# A helical minibinder against a MazG catalytic core domain

The target was the putative catalytic core domain of a MazG-type NTP pyrophosphohydrolase from Pseudomonadota.

Target sequence: MQILKDLPPGTIWPHLLEAIEVNVLSDLRSYAQSKQNDVERGADTPDLAALLVDKYCEGLAVALRIAGIDSSVRQEGDRLCRVIDAKFDEHRQARWAARPCSLNY

Starting binder sequence: SSSSEVERARRAVKELIRAVTRLLEEFRRVVRSEADRAAARVLQYFLDELRRFLDNNELSLEDLREAARRLDRIAARIREAIRRRRR

This is the structural model for those sequences.
Amino acid sequence: MQILKDLPPGTIWPHLLEAIEVNVLSDLRSYAQSKQNDVERGADTPDLAALLVDKYCEGLAVALRIAGIDSSVRQEGDRLCRVIDAKFDEHRQARWAARPCSLNY
Amino acid sequence: SSSSEVERARRAVKELIRAVTRLLEEFRRVVRSEADRAAARVLQYFLDELRRFLDNNELSLEDLREAARRLDRIAARIREAIRRRRR
Repeated sequence: MQILKDLPPGTIWPHLLEAIEVNVLSDLRSYAQSKQNDVERGADTPDLAALLVDKYCEGLAVALRIAGIDSSVRQEGDRLCRVIDAKFDEHRQARWAARPCSLNY
Repeated sequence: SSSSEVERARRAVKELIRAVTRLLEEFRRVVRSEADRAAARVLQYFLDELRRFLDNNELSLEDLREAARRLDRIAARIREAIRRRRR
């Protein structure tokens, strides 16, 4: 059985490590989306959601360090926290803009 | 010959995966945070994917030796993580 022709010699480790990183980033993005949903339904504040994403990302980063995997997980966690902050700031501003003028309250 | 040596190395790596899996089960018993549970899940995923690669690919002796080295390092790091959390 010729399996190695599908994995060039000396490439199994980069391929495996990349698959792990992809899974971790997907996990982090799903978690961040879940925290955004919690804010939208009134269960959490935006500040708490960003904090929870940051702490979750720290845990994923620990696991990757244990496994010896260099990754962009910290950068992605920081980006997702900024996305959360921006989304709820825009939502607040959009609600303000859509409200009737103070003379129409 | 070398095919026999590869097969012995393959079995050794599978035994290491089982040993690290047992350590990870110990780690799960001492975890206290959602972050630690996430870390355990990632490490389990790593072990599962490595096992899948072993089952579905014909690996070189060098690949198998690298697997063993990484598993040894991971085991040491899990043992240290367990020790820190048992206080």

The site comprised two helical stretches of the target, I12 to D27 and K55 to A67, and adjoining loop residues. The 87-residue binder met this largely nonpolar surface with its second and third helices. All structures and effects on binding described here were computed, and none was measured. Each design was made from and compared with the reference, the best design up to that point, initially the starting sequence.

## E66Q

E66Q left predicted binding essentially unchanged. In the binder's third helix, glutamate had rested against target W13. Glutamine kept that contact and added a hydrogen bond to the tryptophan, but neither this bond nor the removal of charge brought an evident advantage, and the substitution was not kept.

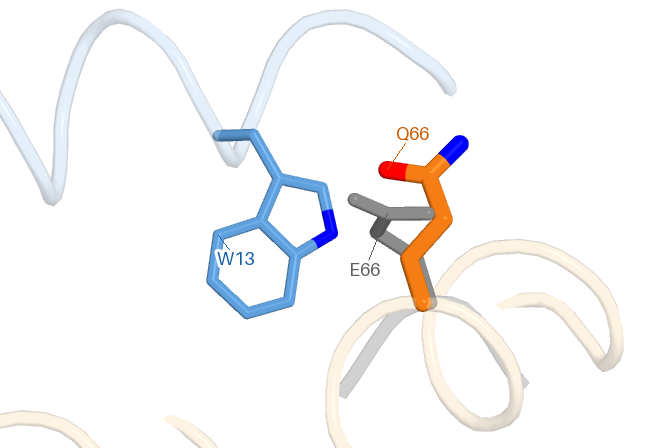
E66Q beside target W13, with the old side chain in gray, the new one in orange and target residues in blue. Each close-up shows one of several predicted models, with close polar atoms joined by dashes; the text follows the consensus of the predictions, so the two can differ.

## Y45V

Y45V was expected to have little effect on affinity. Valine lay against target I20 and N23 just as tyrosine had, while small gains and losses of contact appeared elsewhere. This second-helix position apparently did not need an aromatic ring. The reference stayed the same.

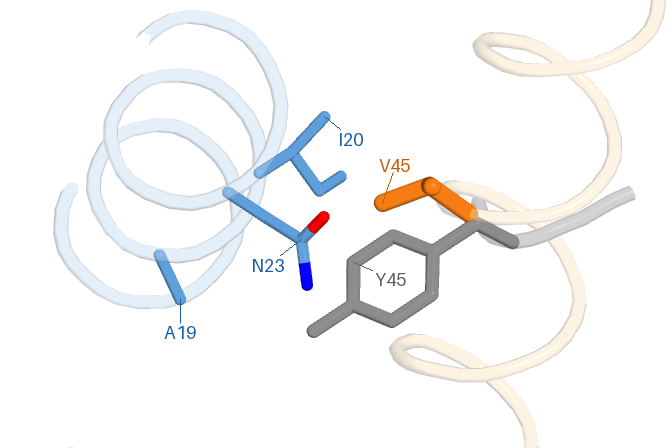
Y45V with target A19, I20 and N23.

## E34S + R70I + I74D

The combination E34S + R70I + I74D was predicted to destabilize the complex severely. Serine lost the glutamate's contacts with target Y31 and Y56, and isoleucine at 70 reached target W13 but no longer L17. Aspartate at 74 scarcely met target I66 and A67, where isoleucine had packed. A carboxylate is costly to strip of water beside nonpolar groups, making I74D a plausible cause, although it was not tested alone.

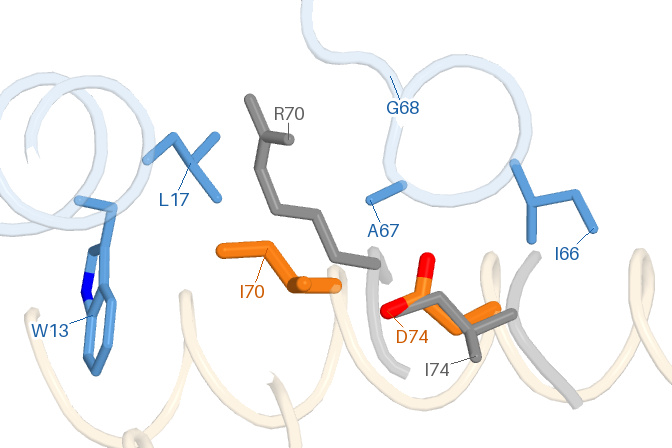
R70I and I74D with target W13, L17, I66, A67 and G68.

## A39D + F46Q + N56Q

With A39D + F46Q + N56Q, predicted binding was far weaker. No reliable bound arrangement emerged, so only the former contacts could be read. Binder A39 had packed against target A63 and binder F46 against target I20, whereas binder N56 had no consistent partner. Placing charged or polar groups at two nonpolar contacts probably accounted for the loss.

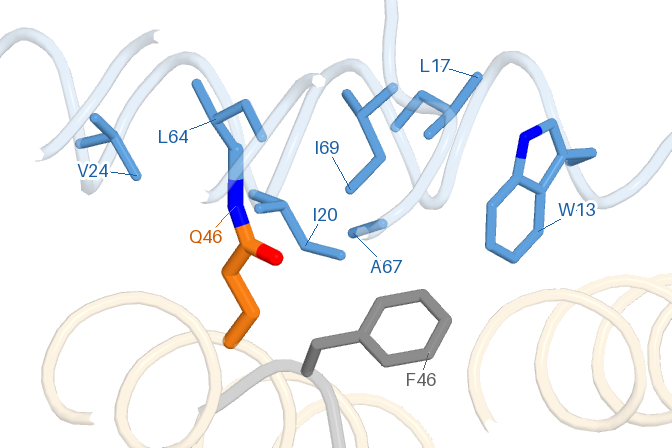
F46Q amid target W13, L17, I20, V24, L64, A67 and I69.

## F53Y

F53Y was expected to enhance affinity, and this design became the reference. Near the end of the second helix, tyrosine lay against target I12 and L16, as phenylalanine had. Its hydroxyl may have suited a partly exposed position, but no new hydrogen bond appeared, and the contacts did not explain the gain.

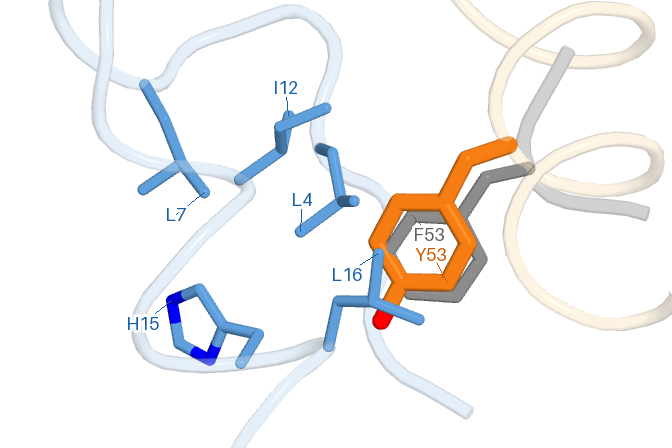
F53Y with target L4, L7, I12, H15 and L16.

## N57F + D63V + I74L

Predicted binding was weaker for N57F + D63V + I74L. The binder's loop position 57 found no lasting partner with either side chain. Valine at 63 kept the contact with target I12 but lost G10, and leucine at 74 kept target I66 but lost A67. Binder R70 also lost its contact with target L17 and a backbone hydrogen bond. Added hydrophobicity thus did not ensure a closer fit.

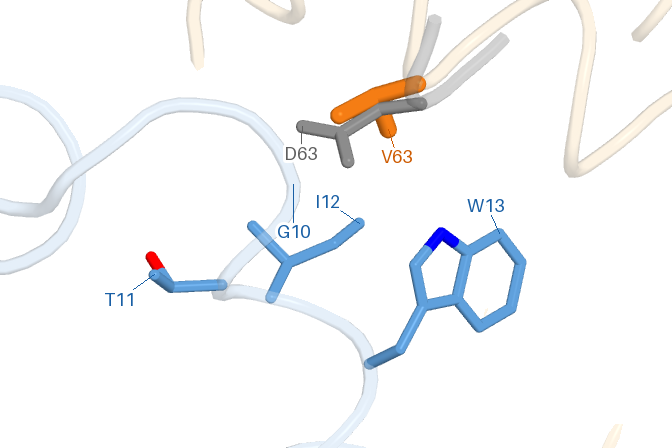
D63V beside target G10, T11, I12 and W13.

## L43Y + F46G + R70Q

L43Y + F46G + R70Q was expected to reduce affinity sharply. Tyrosine at 43 retained target A63 but lost I66. Glycine at 46 removed the ring that had packed against target W13 and I20, and may also have loosened the helix. Glutamine at 70 still met target W13 but gave up L17 and the hydrogen bonds to the target backbone at A67 and G68. Lost nonpolar packing was a likely cause, though the individual contributions could not be separated.

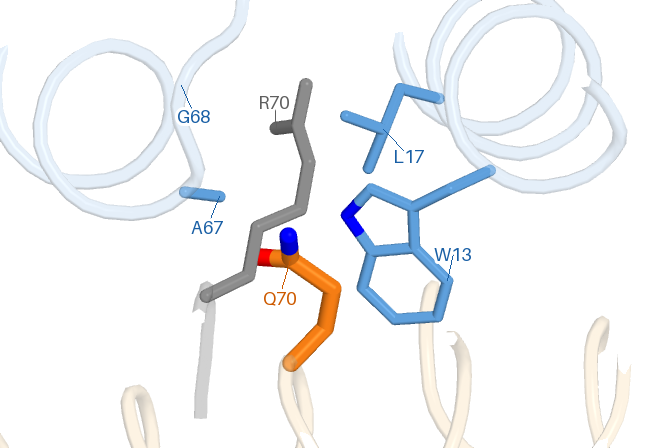
R70Q with target W13, L17, A67 and G68.

## A38P + I74V + R77E

A38P + I74V + R77E was predicted to destabilize the complex. Proline preserved the alanine's contacts with target Y56 and L60, although it can strain a helix. The smaller valine at 74 lost target A67. Glutamate at 77 still lay against target I66 but could not replace the arginine as a hydrogen-bond donor to the backbone of target R65. Any of these could have contributed.

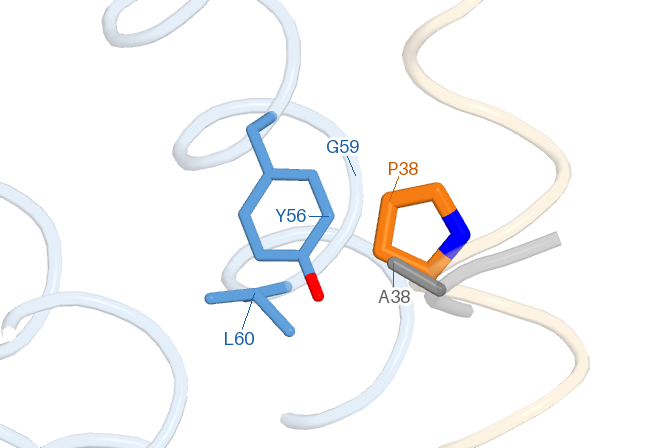
A38P with target Y56, G59 and L60.

## A35S + A38V + E66A

For A35S + A38V + E66A, predicted binding was stronger, and all three substitutions passed into the new reference. Alanine at 35 had only grazed the target; serine hydrogen-bonded to the backbone of target K55 and lay against E58. Valine at 38 added target G59 to the existing contacts with Y56 and L60, while alanine at 66 no longer consistently met target W13.

Because glycine has no side chain, target G59 left a hollow that valine could plausibly fill. Binder A39 also gained contacts with target G59 and V62, suggesting closer seating of the second helix, but no single substitution could be credited.

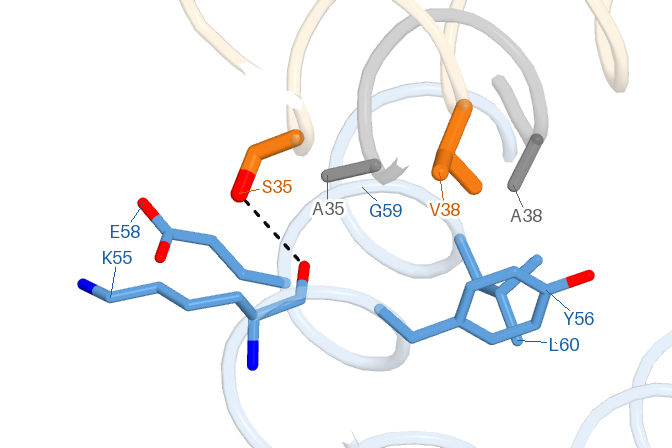
A38V and A35S with target K55, Y56, E58, G59 and L60.

## R41Y + E49K + R70G

R41Y + E49K + R70G made no appreciable difference to predicted binding and was not retained. Tyrosine at 41 forfeited a salt bridge with target D27 and a hydrogen bond to target Y56. Lysine at 49 drew away from target I20, and glycine at 70 gave up nearly all of the arginine's packing and its hydrogen bonds.

New hydrogen bonds from binder D63 to the backbone of target T11 and I12, and packing of binder F46 against target L16, may have compensated. Despite their many contacts, neither arginine appeared indispensable in this setting.

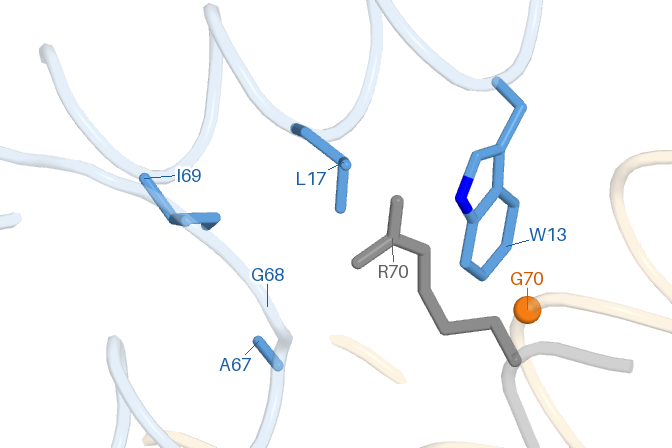
R70G with target W13, L17, A67, G68 and I69.

## I74K

I74K alone was expected to reduce affinity drastically. The isoleucine had packed against target I66 and A67, and with lysine the binder had no dependable placement. A flexible, charged side chain presumably could not be accommodated on this nonpolar patch. The result agreed with the weaker predictions for the combinations containing aspartate, leucine or valine here.

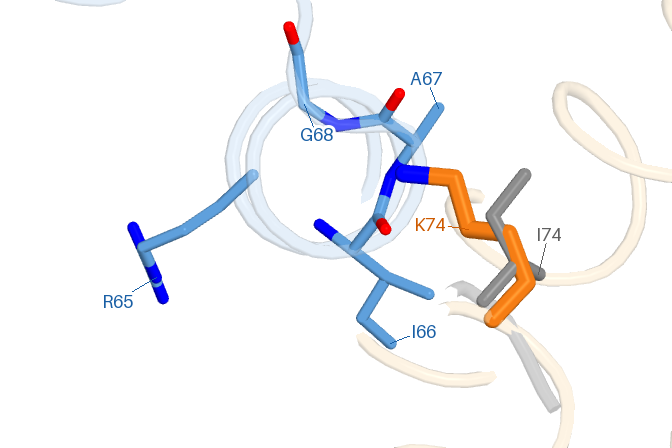
I74K, with the variant laid onto the earlier design's pose, beside target R65, I66, A67 and G68.

## A39T

A39T was predicted to stabilize the complex and was carried forward as the reference. Threonine preserved the alanine's packing against target V62 and A63 and formed a hydrogen bond to the backbone of target G59. Binder S35 gained a bond to the same glycine's backbone. Threonine probably suited the position because it offered a methyl group to the nonpolar neighbors and a hydroxyl to the exposed main chain, with little added bulk.

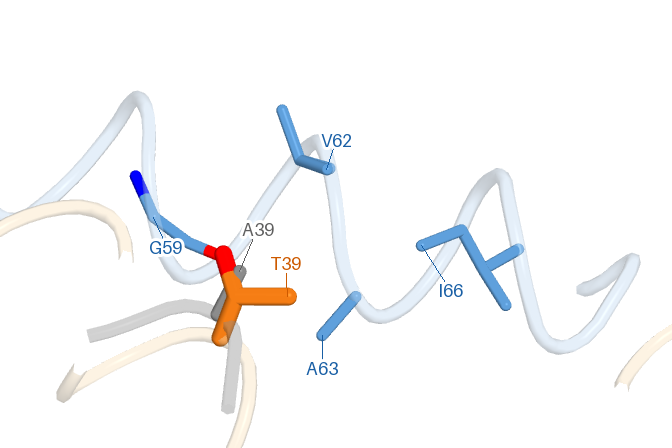
A39T with target G59, V62, A63 and I66.

## L50V

Predicted binding was about the same after L50V. The shorter valine still packed against target W13, suggesting that either aliphatic side chain could serve at this point on the second helix. Leucine remained in the reference.

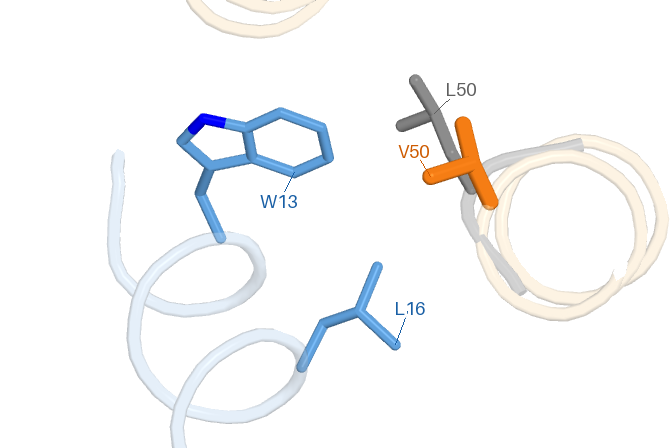
L50V beside target W13 and L16.

## T39Y + R41Y + R77V

T39Y + R41Y + R77V was predicted to destabilize the complex greatly. No credible binding geometry was obtained. The substitutions removed the threonine fitted against target G59, V62 and A63, the salt bridge to target D27, and the arginine bonded to the backbone of target R65 and I66. Since R41Y had been tolerated in another combination, crowding by tyrosine at 39 and loss of the bonds from 77 were the likelier causes.

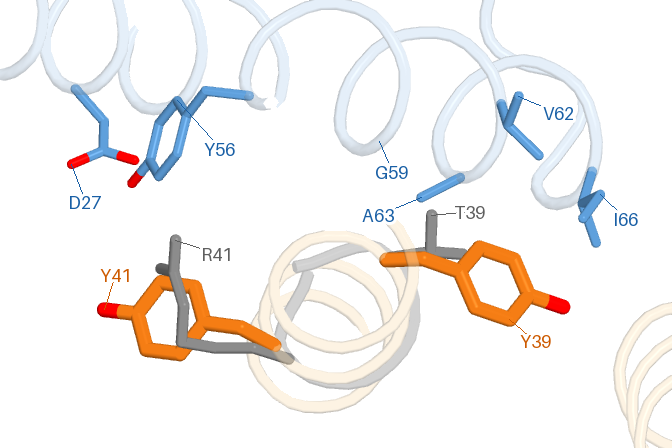
T39Y and R41Y with target D27, Y56, G59, V62, A63 and I66.

## E49R + I74L + R77Q

E49R + I74L + R77Q was expected to reduce affinity. Arginine at 49 met target L16 instead of I20. Leucine at 74 again lost target A67, and glutamine at 77 lay against target I66 without the arginine's backbone hydrogen bonds. The pattern resembled that of A38P + I74V + R77E, pointing to a looser hold on the end of this target helix.

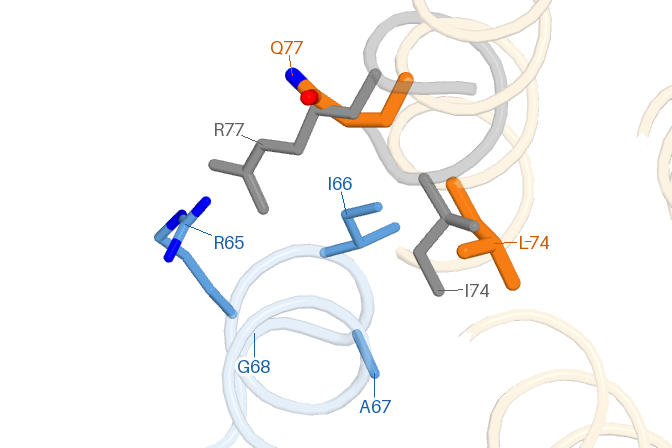
R77Q and I74L with target R65, I66, A67 and G68.

## Y45E + L50Q + I78V

Y45E + L50Q + I78V gave weaker predicted binding. Glutamate at 45 left target I20 and N23 and only brushed M1, and binder E49 also lost target I20. Glutamine at 50 still met target W13, while position 78 remained marginal to target I66. As valine had been tolerated at both 45 and 50, increased polarity seemed a likelier explanation than reduced size.

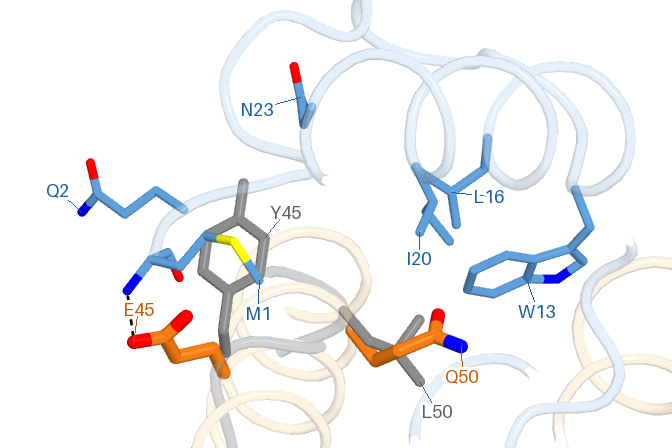
Y45E and L50Q with target M1, Q2, W13, L16, I20 and N23.

## S35A

The reversion S35A was predicted to leave the stability of the complex much as it was. Alanine lost the serine's hydrogen bonds to the backbone of target K55 and G59 and made only glancing contact. Those bonds therefore seemed to add little, at least with binder T39 present. The reference kept its serine.

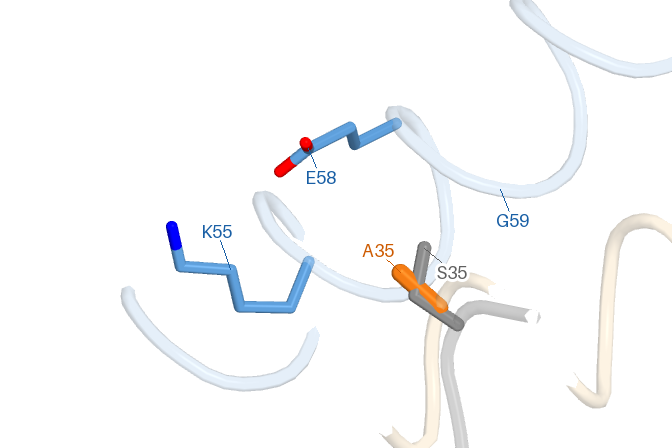
S35A with target K55, E58 and G59.

## The final design and the preferences of the site

The best design overall carried A35S + A38V + A39T + F53Y + E66A. Its interface was modelled with confidence, and its predicted binding was far stronger than that of the starting design.

Final binder sequence: SSSSEVERARRAVKELIRAVTRLLEEFRRVVRSESDRVTARVLQYFLDELRRYLDNNELSLEDLRAAARRLDRIAARIREAIRRRRR

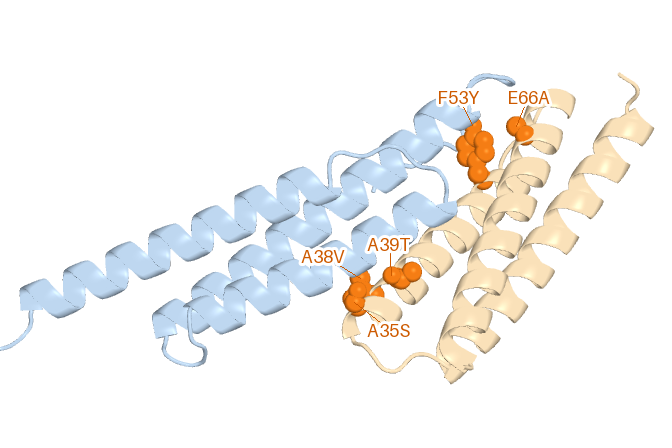
The final complex, with the target in pale blue, the binder in pale orange and side chains that differ from the start as orange spheres.

The predictions favored compact side chains around target G59: threonine at binder position 39 and, on evidence from a combination, valine at 38. They favored isoleucine at 74 against target I66 and A67, and tyrosine over phenylalanine at 53 against target I12. Leucine at 43, phenylalanine at 46 and arginine at 77 appeared worth preserving, the first two for nonpolar packing and the last for bonds to the target backbone, although each was replaced only alongside other substitutions.

Binder positions 45 and 50, facing target I20 and W13 respectively, each accepted valine but seemed to prefer nonpolar character. Positions 35 and 66 were permissive, and the arginines at 41 and 70 were dispensable in one combination. The predictions argued most directly against charge at 74 and, less directly, against charge or bulk at 39, loss of the ring at 46, and polar replacements at 45 and 50.